Target, a DUF2835 domain-containing protein from Alteromonadales (possibly a single domain of it): MQTEFYINLSYQQMLPYYQGSLQHVEVRDRLGRVLHIHARHFRSYFSPSGIQGLFRIQLSENGEFLSLQRISS

Starting nanobody: QVQLVESGGGLVQAGGSLRLSCAVSGRTSSIVAMGWFRQAPGKEREFVAGISWSGRNTYVADSAKGRFTISRDNAKNSVYLQMDSLKPEDTALYYCAAIKLAVLVQLDRESKYDYWGQGTQVTVSS

A model of the two together, with the target as the first chain:
């Protein structure tokens, strides 16, 4: 299964995920479904400007995490 | 390894209010969402309301919209269902349920709920 979602976190909003005090990012996909994604999958996208972009996630048939990619800023 | 205990049910007059509580114990770190379901005699169990563990995402069934509110208490590992403007049609056994760790969280899908309480009876008299 594949779906897409948008993220717009400022630096201050990103910090708890970078520091580890919040472990999961909760977002809605384009269909309004709730996604609960471990923050470690965003590590390469952390920046001084926070995290922004349209992301694509792939899940297994059992709903397990397979991959995460930013596909546009 | 997660246990759910409902409380707050009882007998109430039509138009009245009740607040149901669901106490969550055990490995609560594996829970990503909670929900309330109900089953009236002779009917299939139906979704009432759901809430993500963060509290940011809620969904209330059309039959309860505007009358029932779901909320979560971070400090007490508890989920509540505030039921206002109760009708005799709301009479049912109310179940608390929880969704185990999952990336896609589907609040209104009964089959996605892994843990279930034993239920608390709500009876609304006319």
């Amino acid at each position: 299964m594949q779906t897409e979602f948008y993220i717009n976190l400022s630096y201050q909003q990103m910090l708890p995920y970078y520091q580890g005090s919040l472990q999961h990012v909760e977002v809605r996909d384009r269909l309004g479904r709730v996604l609960h994604i471990h923050a470690r999958h965003f590590r390469s996208y952390f920046s001084p400007s926070g995290i922004q972009g349209l992301f694509r996630i792939q899940l297994s048939e059992n709903g397990e995490f397979l991959s995460l990619q930013r596909i546009s800023s | 390894q997660v246990q759910l205990v409902e409380s707050g049910g009882g007998l109430v007059q039509a138009g009245g209010s009740l607040r149901l509580s669901c106490a969550v114990s055990g490995r609560t770190s594996s829970i990503v969402a909670m929900g309330w379901f109900r089953q009236a005699p002779g009917k299939e169990r139906e979704f009432v309301a759901g809430i993500s563990w963060s509290g940011r995402n809620t969904y209330v069934a059309d039959s309860a919209k505007g009358r029932f509110t779901i909320s979560r208490d971070n400090a007490k590992n508890s989920v509540y269902l505030q039921m206002d403007s109760l009708k005799p049609e709301d009479t049912a056994l109310y179940y608390c349920a929880a969704i185990k760790l999952a990336v896609l969280v589907q609040l209104d899908r009964e089959s996605k709920y892994d843990y279930w309480g034993q239920g608390t009876q709500v009876t609304v008299s006319s």

The site consists mostly of target strands, which carry E26, R28, the stretch from R33 to I37, and L59, with a loop at N62 to F65 nearby. The nanobody, numbered sequentially along its chain, reaches it with all three binding loops. V32 in CDR1 rests against target H36, CDR2 hydrogen-bonds to target E26 and R28, and CDR3 pairs its backbone with target V34 and H36.

All structures and binding effects here come from computation, not measurement. Each candidate is built on, and compared with, the template, meaning the best design so far. Replacements are always in the nanobody.

## Candidate 1: V103A

V103 in CDR3 pairs its backbone with target H36 and lays its side chain against L59. With alanine here, computed binding goes down. The complex cannot be modelled reliably, so the new contacts are unknown, but a lone methyl group probably covers L59 poorly.

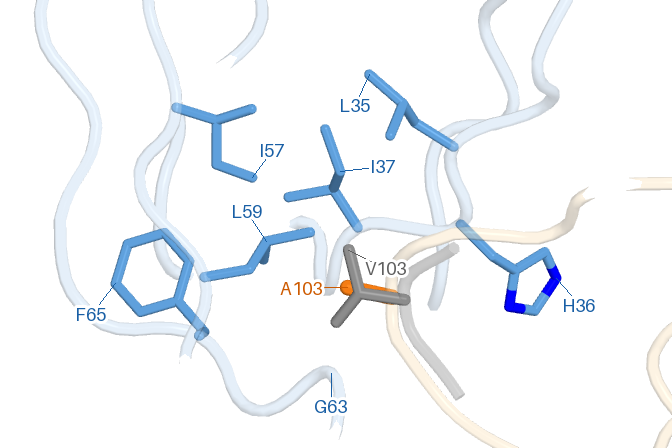
V103A near target H36, L59 and F65, with the old side chain gray, the new one orange and target residues blue. Each close-up shows one of several predicted models, with close polar atoms joined by dashes; only those that persist from model to model count as bonds in the text.

## Candidate 2: S54R + L104W

S54 in CDR2 hydrogen-bonds to target E26, while L104 in CDR3 nestles against M1, R33 and L35. The pair is predicted to bind worse, and its placement is uncertain. Both new side chains are much larger, and either could crowd the interface.

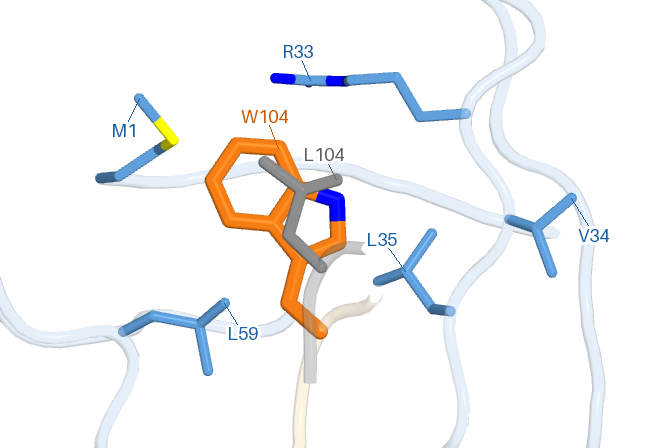
L104W beside target M1, R33 and L35.

## Candidate 3: S54K + A102S

Here S54, a partner of target E26, changes along with A102, which only grazes H36. The result is a poorer predicted binder with no dependable geometry. Lysine could in principle pair with E26 but may be too long, although the serine at 102 could also be responsible.

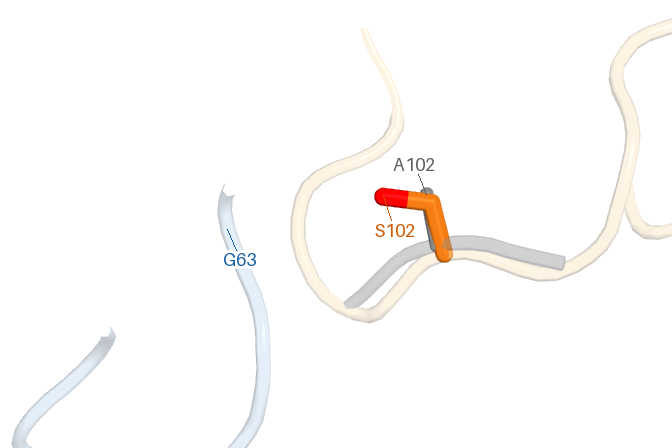
A102S near target G63.

## Candidate 4: S52E + L104A

S52 in CDR2 also hydrogen-bonds to target E26, and L104 covers M1, R33 and L35. The modelled interface deteriorates, leaving no trustworthy arrangement. Glutamate might repel E26, and alanine gives up most of leucine's nonpolar surface; the two effects cannot be separated.

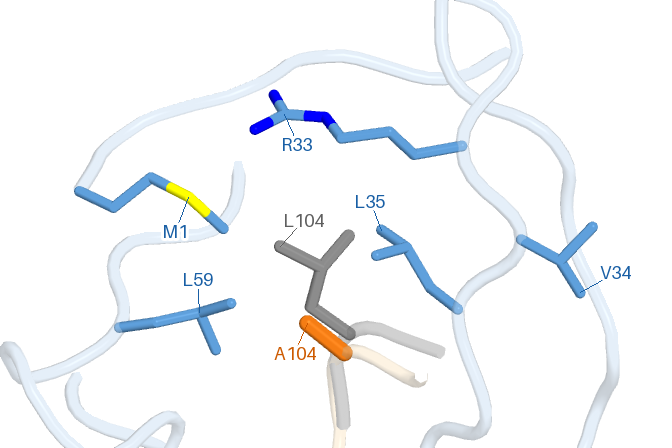
L104A with target M1, R33 and L35.

## Candidate 5: S54R + V105I

S54 bonds to target E26, and V105 in CDR3 meets V34 through both backbone and side chain. Computed binding falls, and the contacts cannot be read with confidence. Every long, positive residue tried at 54 has accompanied a loss, though always with a second replacement.

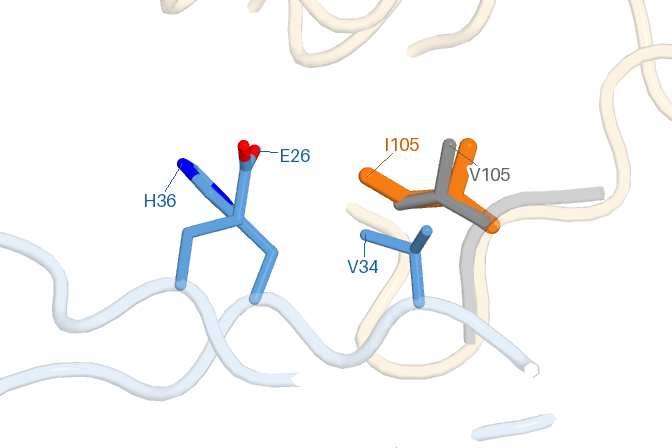
V105I near target E26, V34 and H36.

## Candidate 6: N57G

N57 in CDR2 hydrogen-bonds to target E26 and R28 and leans on R28 and V34. The glycine version is predicted to bind worse. No reliable structure emerges, but removing the side chain presumably sacrifices its bonds and loosens the loop.

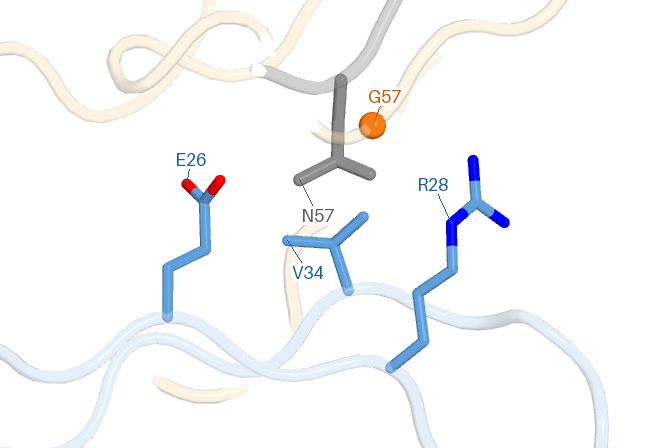
N57G facing target E26, R28 and V34.

## Candidate 7: L104M

L104, lying against target M1, R33 and L35, is now replaced alone. Methionine gives a poorer predicted binder, without a clear binding mode. Since both residues are hydrophobic and similar in size, leucine's branched shape may be what matters.

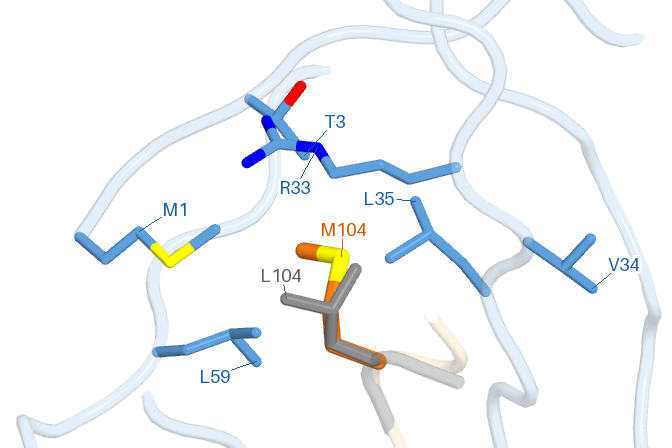
L104M among target M1, T3, R33 and L35.

## Candidate 8: T58S + Q106E

T58 in CDR2 just brushes target R28, and Q106 in CDR3 has no lasting target contact. The modelled interface improves, and this candidate becomes the template. S58 makes a backbone hydrogen bond to R28, while E106 lightly contacts R33. Serine may let the loop settle closer, and glutamate may suit the positive charge of R33, but neither can be credited alone.

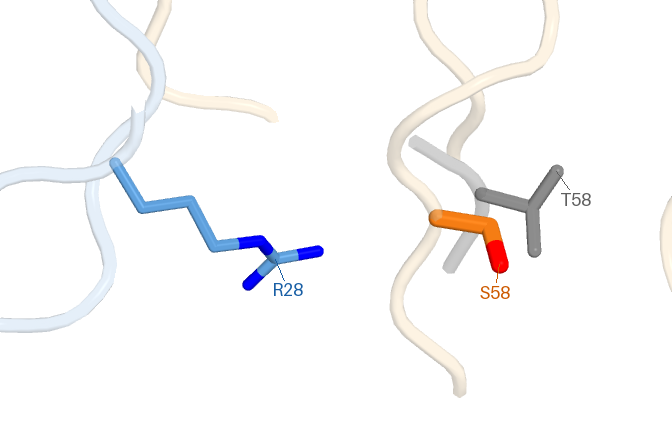
T58S next to target R28.

## Candidate 9: V103A

In the new template, V103 still pairs with target H36 and contacts L59. Alanine is predicted to bind far worse, and the nanobody cannot be placed with confidence. The same direction on both templates suggests that valine's side chain helps hold the backbone pairing in place.

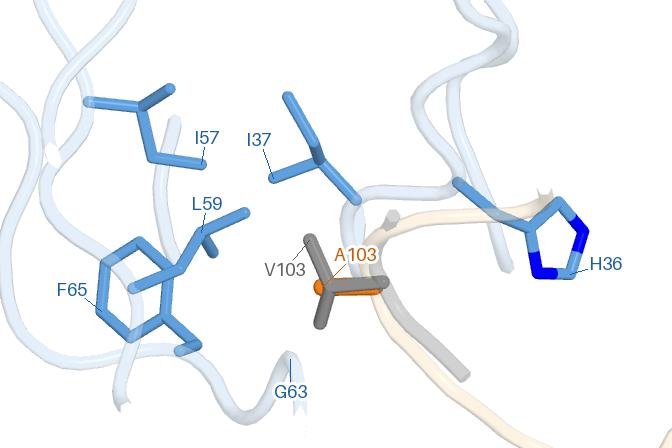
V103A with target H36, I37, L59 and F65.

## Candidate 10: L101I

L101 in CDR3 makes only glancing contact with target H36. Computed binding goes up, and I101 joins the template. Isoleucine now sits firmly against H36, probably because branching nearer the backbone brings its nonpolar surface to the histidine ring.

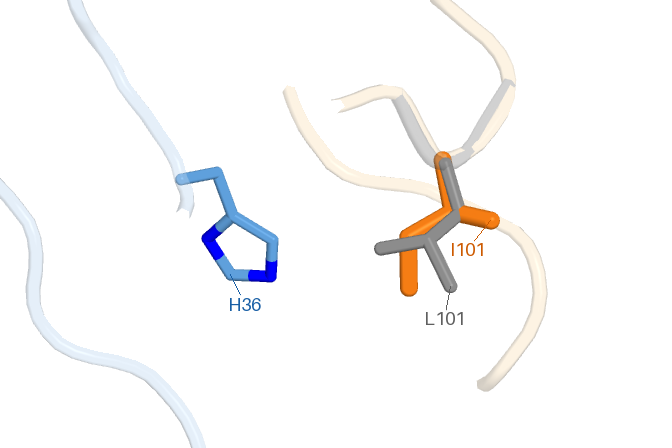
L101I beside target H36.

## Candidate 11: V103H

V103, which pairs with target H36 and covers L59, becomes histidine. This is a much poorer predicted binder. H103 keeps the backbone bond and the L59 contact and also reaches E64 and F65, so lost contacts do not explain the result. A larger, polar ring may be ill suited to these largely nonpolar surroundings.

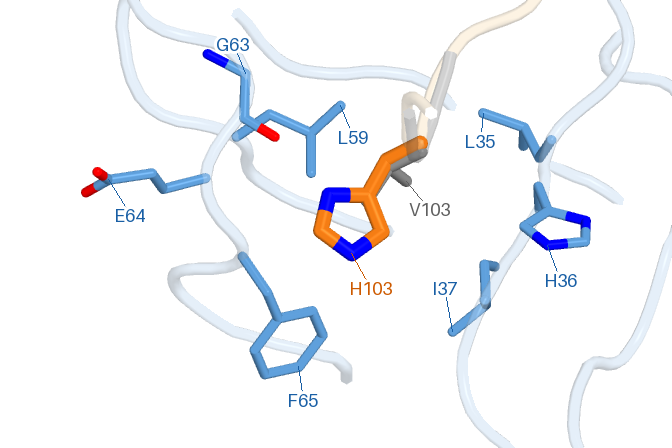
H103 from the V103H replacement, near target H36, L59, E64 and F65.

## Candidate 12: S58D + A102L

S58 has a backbone hydrogen bond to target R28, and A102 skims H36. Computed binding goes down. D58 loses that bond, and L102 only brushes H36, N62 and G63. Meanwhile V103 and L104 gain backbone bonds to target G63, and V103 reaches F65. The loss at R28 may outweigh these gains, though either replacement could be at fault.

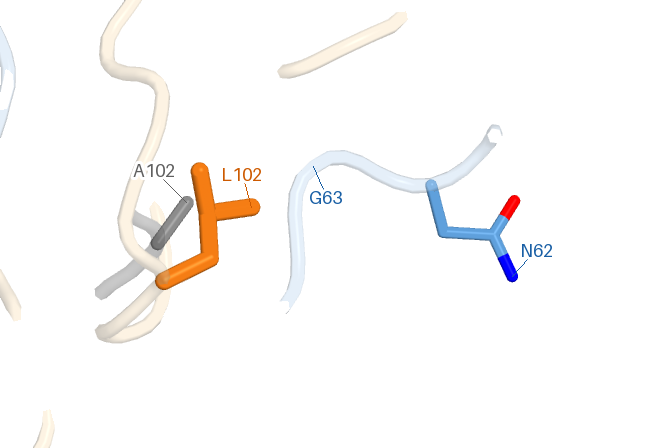
A102L near target N62 and G63.

## Candidate 13: N57E

N57 hydrogen-bonds to target E26 and R28 and lies against R28 and V34. With glutamate, predicted binding is about the same, and the template is kept. E57 preserves the packing and trades the hydrogen bonds for a salt bridge to R28, apparently an even exchange.

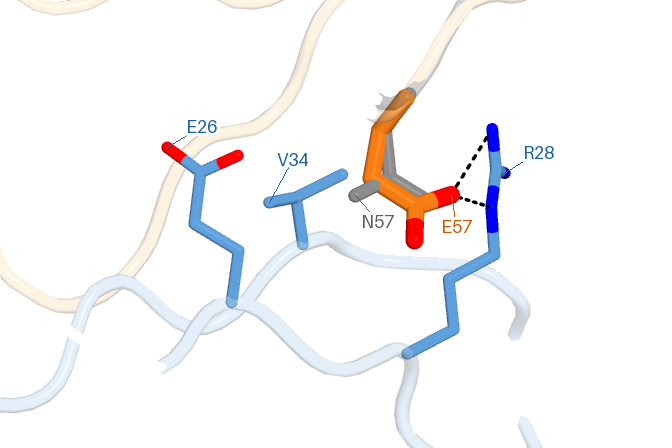
N57E with target E26, R28 and V34.

## Candidate 14: S52P + S58E

S52 hydrogen-bonds to target E26, and S58 bonds through its backbone to R28. The modelled interface deteriorates. P52 rests against E26 and V34 but has no hydroxyl to offer, while E58 keeps the backbone bond. N57 gains a backbone bond to R28 and leaves V34. The missing bond to E26 is a plausible cause, but it is not isolated.

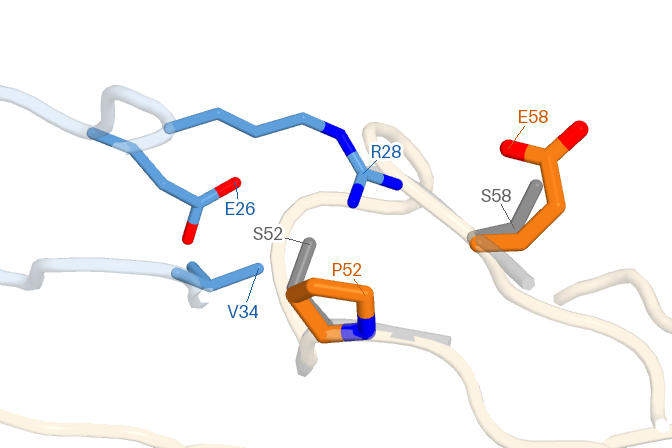
S52P + S58E near target E26, R28 and V34.

## Candidate 15: V103T + L104G

V103 contacts target H36 and L59, and L104 contacts M1, R33 and L35. Computed binding drops sharply, and no credible complex results. Threonine puts a hydroxyl where valine has a methyl, and glycine has no side chain, so together they probably strip away much of CDR3's hydrophobic contact.

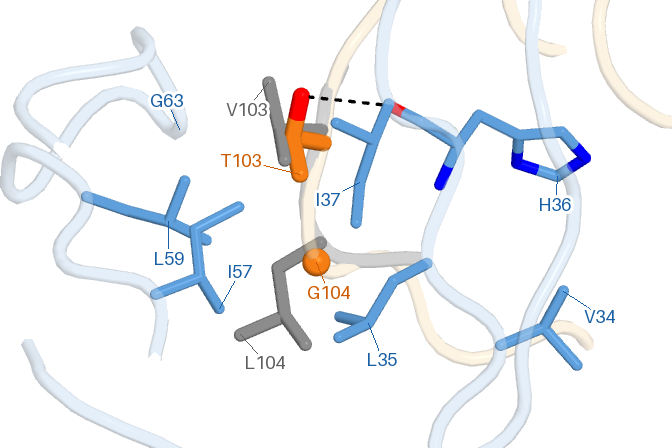
V103T + L104G near target L35, H36 and L59.

## Candidate 16: A102N

A102 touches target H36 only faintly. Asparagine makes a better predicted binder and is carried into the template. N102 hydrogen-bonds to the backbone of target N62 and lies against G63. V103 now reaches F65, and L104 gains both packing and a backbone bond with G63. The amide probably anchors CDR3 to this target loop, using a bond that the leucine side chain of candidate 12 cannot make.

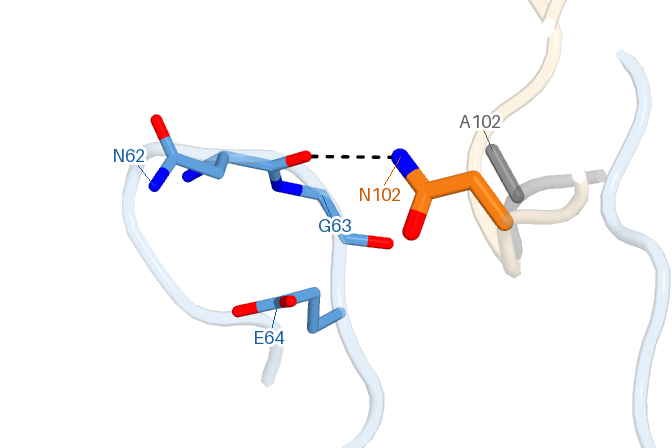
A102N beside target N62, G63 and E64.

## Candidate 17: N57D

In this template, N57 hydrogen-bonds to target E26 and R28 and contacts V34. Aspartate is predicted to bind far worse. D57 forms a salt bridge with R28 and stays against V34, but its negative charge lies close to E26, and S58 loses its bond to R28. Repulsion is the likely problem, one that the longer glutamate of candidate 13 may avoid by reaching away from E26.

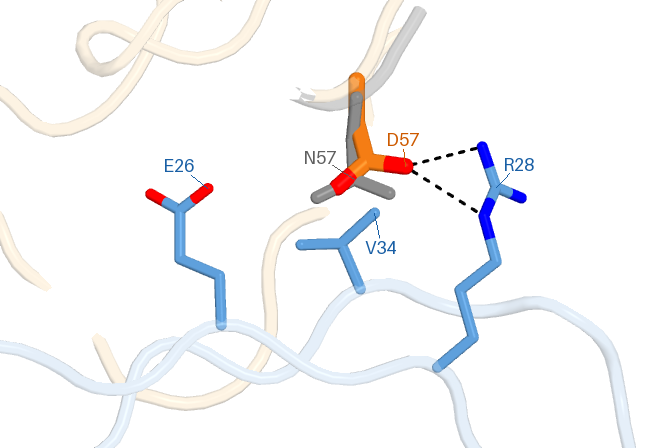
N57D with target E26, R28 and V34.

## Candidate 18: S58N + L104V

S58 makes its backbone bond to target R28, while L104 now contacts M1, R33 and G63 and pairs its backbone with G63. The modelled interface deteriorates greatly. N58 keeps its bond, but V104 retains only the R33 contact. This points to valine being too short, although N58 may contribute.

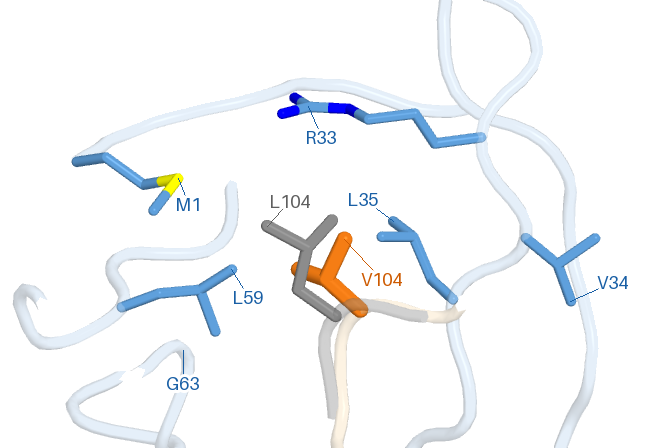
L104V near target M1, R33 and G63.

## Candidate 19: I101F + L104I

I101 sits against target H36, and L104 engages M1, R33 and G63. The candidate is a far poorer predicted binder, with contacts too uncertain to describe. Phenylalanine may be too bulky beside H36, or isoleucine may branch in the wrong place for position 104.

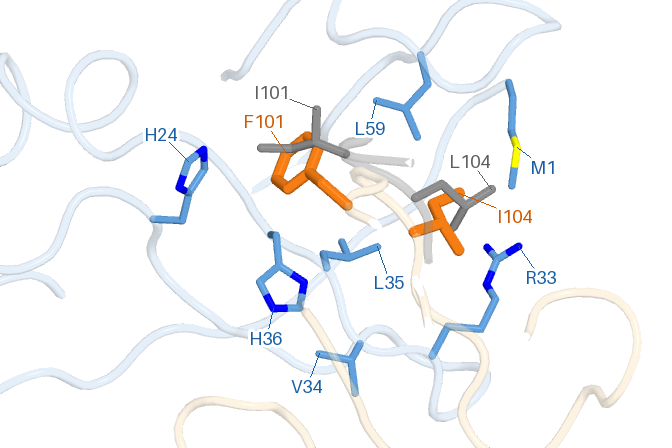
I101F + L104I with target M1, R33, L35 and H36.

## What the predictions favor

The best design is candidate 16, carrying T58S + L101I + A102N + Q106E: QVQLVESGGGLVQAGGSLRLSCAVSGRTSSIVAMGWFRQAPGKEREFVAGISWSGRNSYVADSAKGRFTISRDNAKNSVYLQMDSLKPEDTALYYCAAIKINVLVELDRESKYDYWGQGTQVTVSS

It is predicted to bind far better than the starting nanobody, with moderate confidence in the modelled interface.

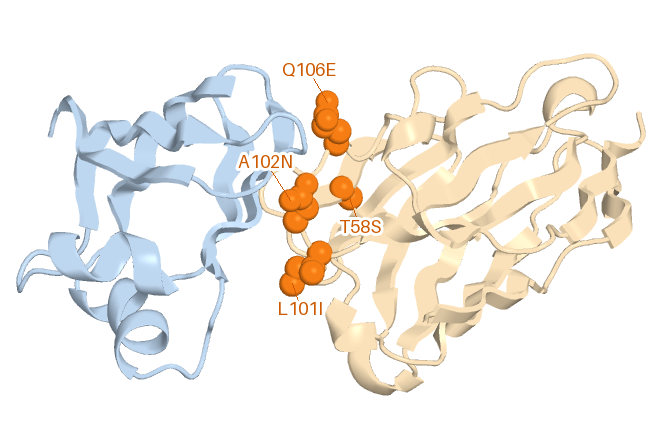
The whole final complex, with the target pale blue, the nanobody pale orange and side chains that differ from the start as orange spheres.

The predictions favor a CDR3 whose backbone pairs with target V34, H36 and G63, supported by closely fitted hydrophobic side chains. These are isoleucine at 101 against H36, valine at 103 against L59 and F65, leucine at 104 against M1 and R33, and valine at 105 against V34. At 102, asparagine is favored for reaching the backbone of target N62. Glutamate at 106 and serine at 58 are supported only as a pair.

In CDR2, the modelled interface relies on small polar residues: S52 and S54 for target E26, N57 for E26 and R28, and the backbone of S58 for R28. Glutamate at 57 is tolerated without gain. Nanobody R56 also bonds to target Y17 and the H24 backbone, and V32 rests on H36, but neither is tested by replacement.

The changes to avoid are shrinking V103 or giving it a polar ring, removing the side chain at 57, and placing aspartate there, close to target E26. Replacing L104 is also disfavored, since even methionine lowers computed binding.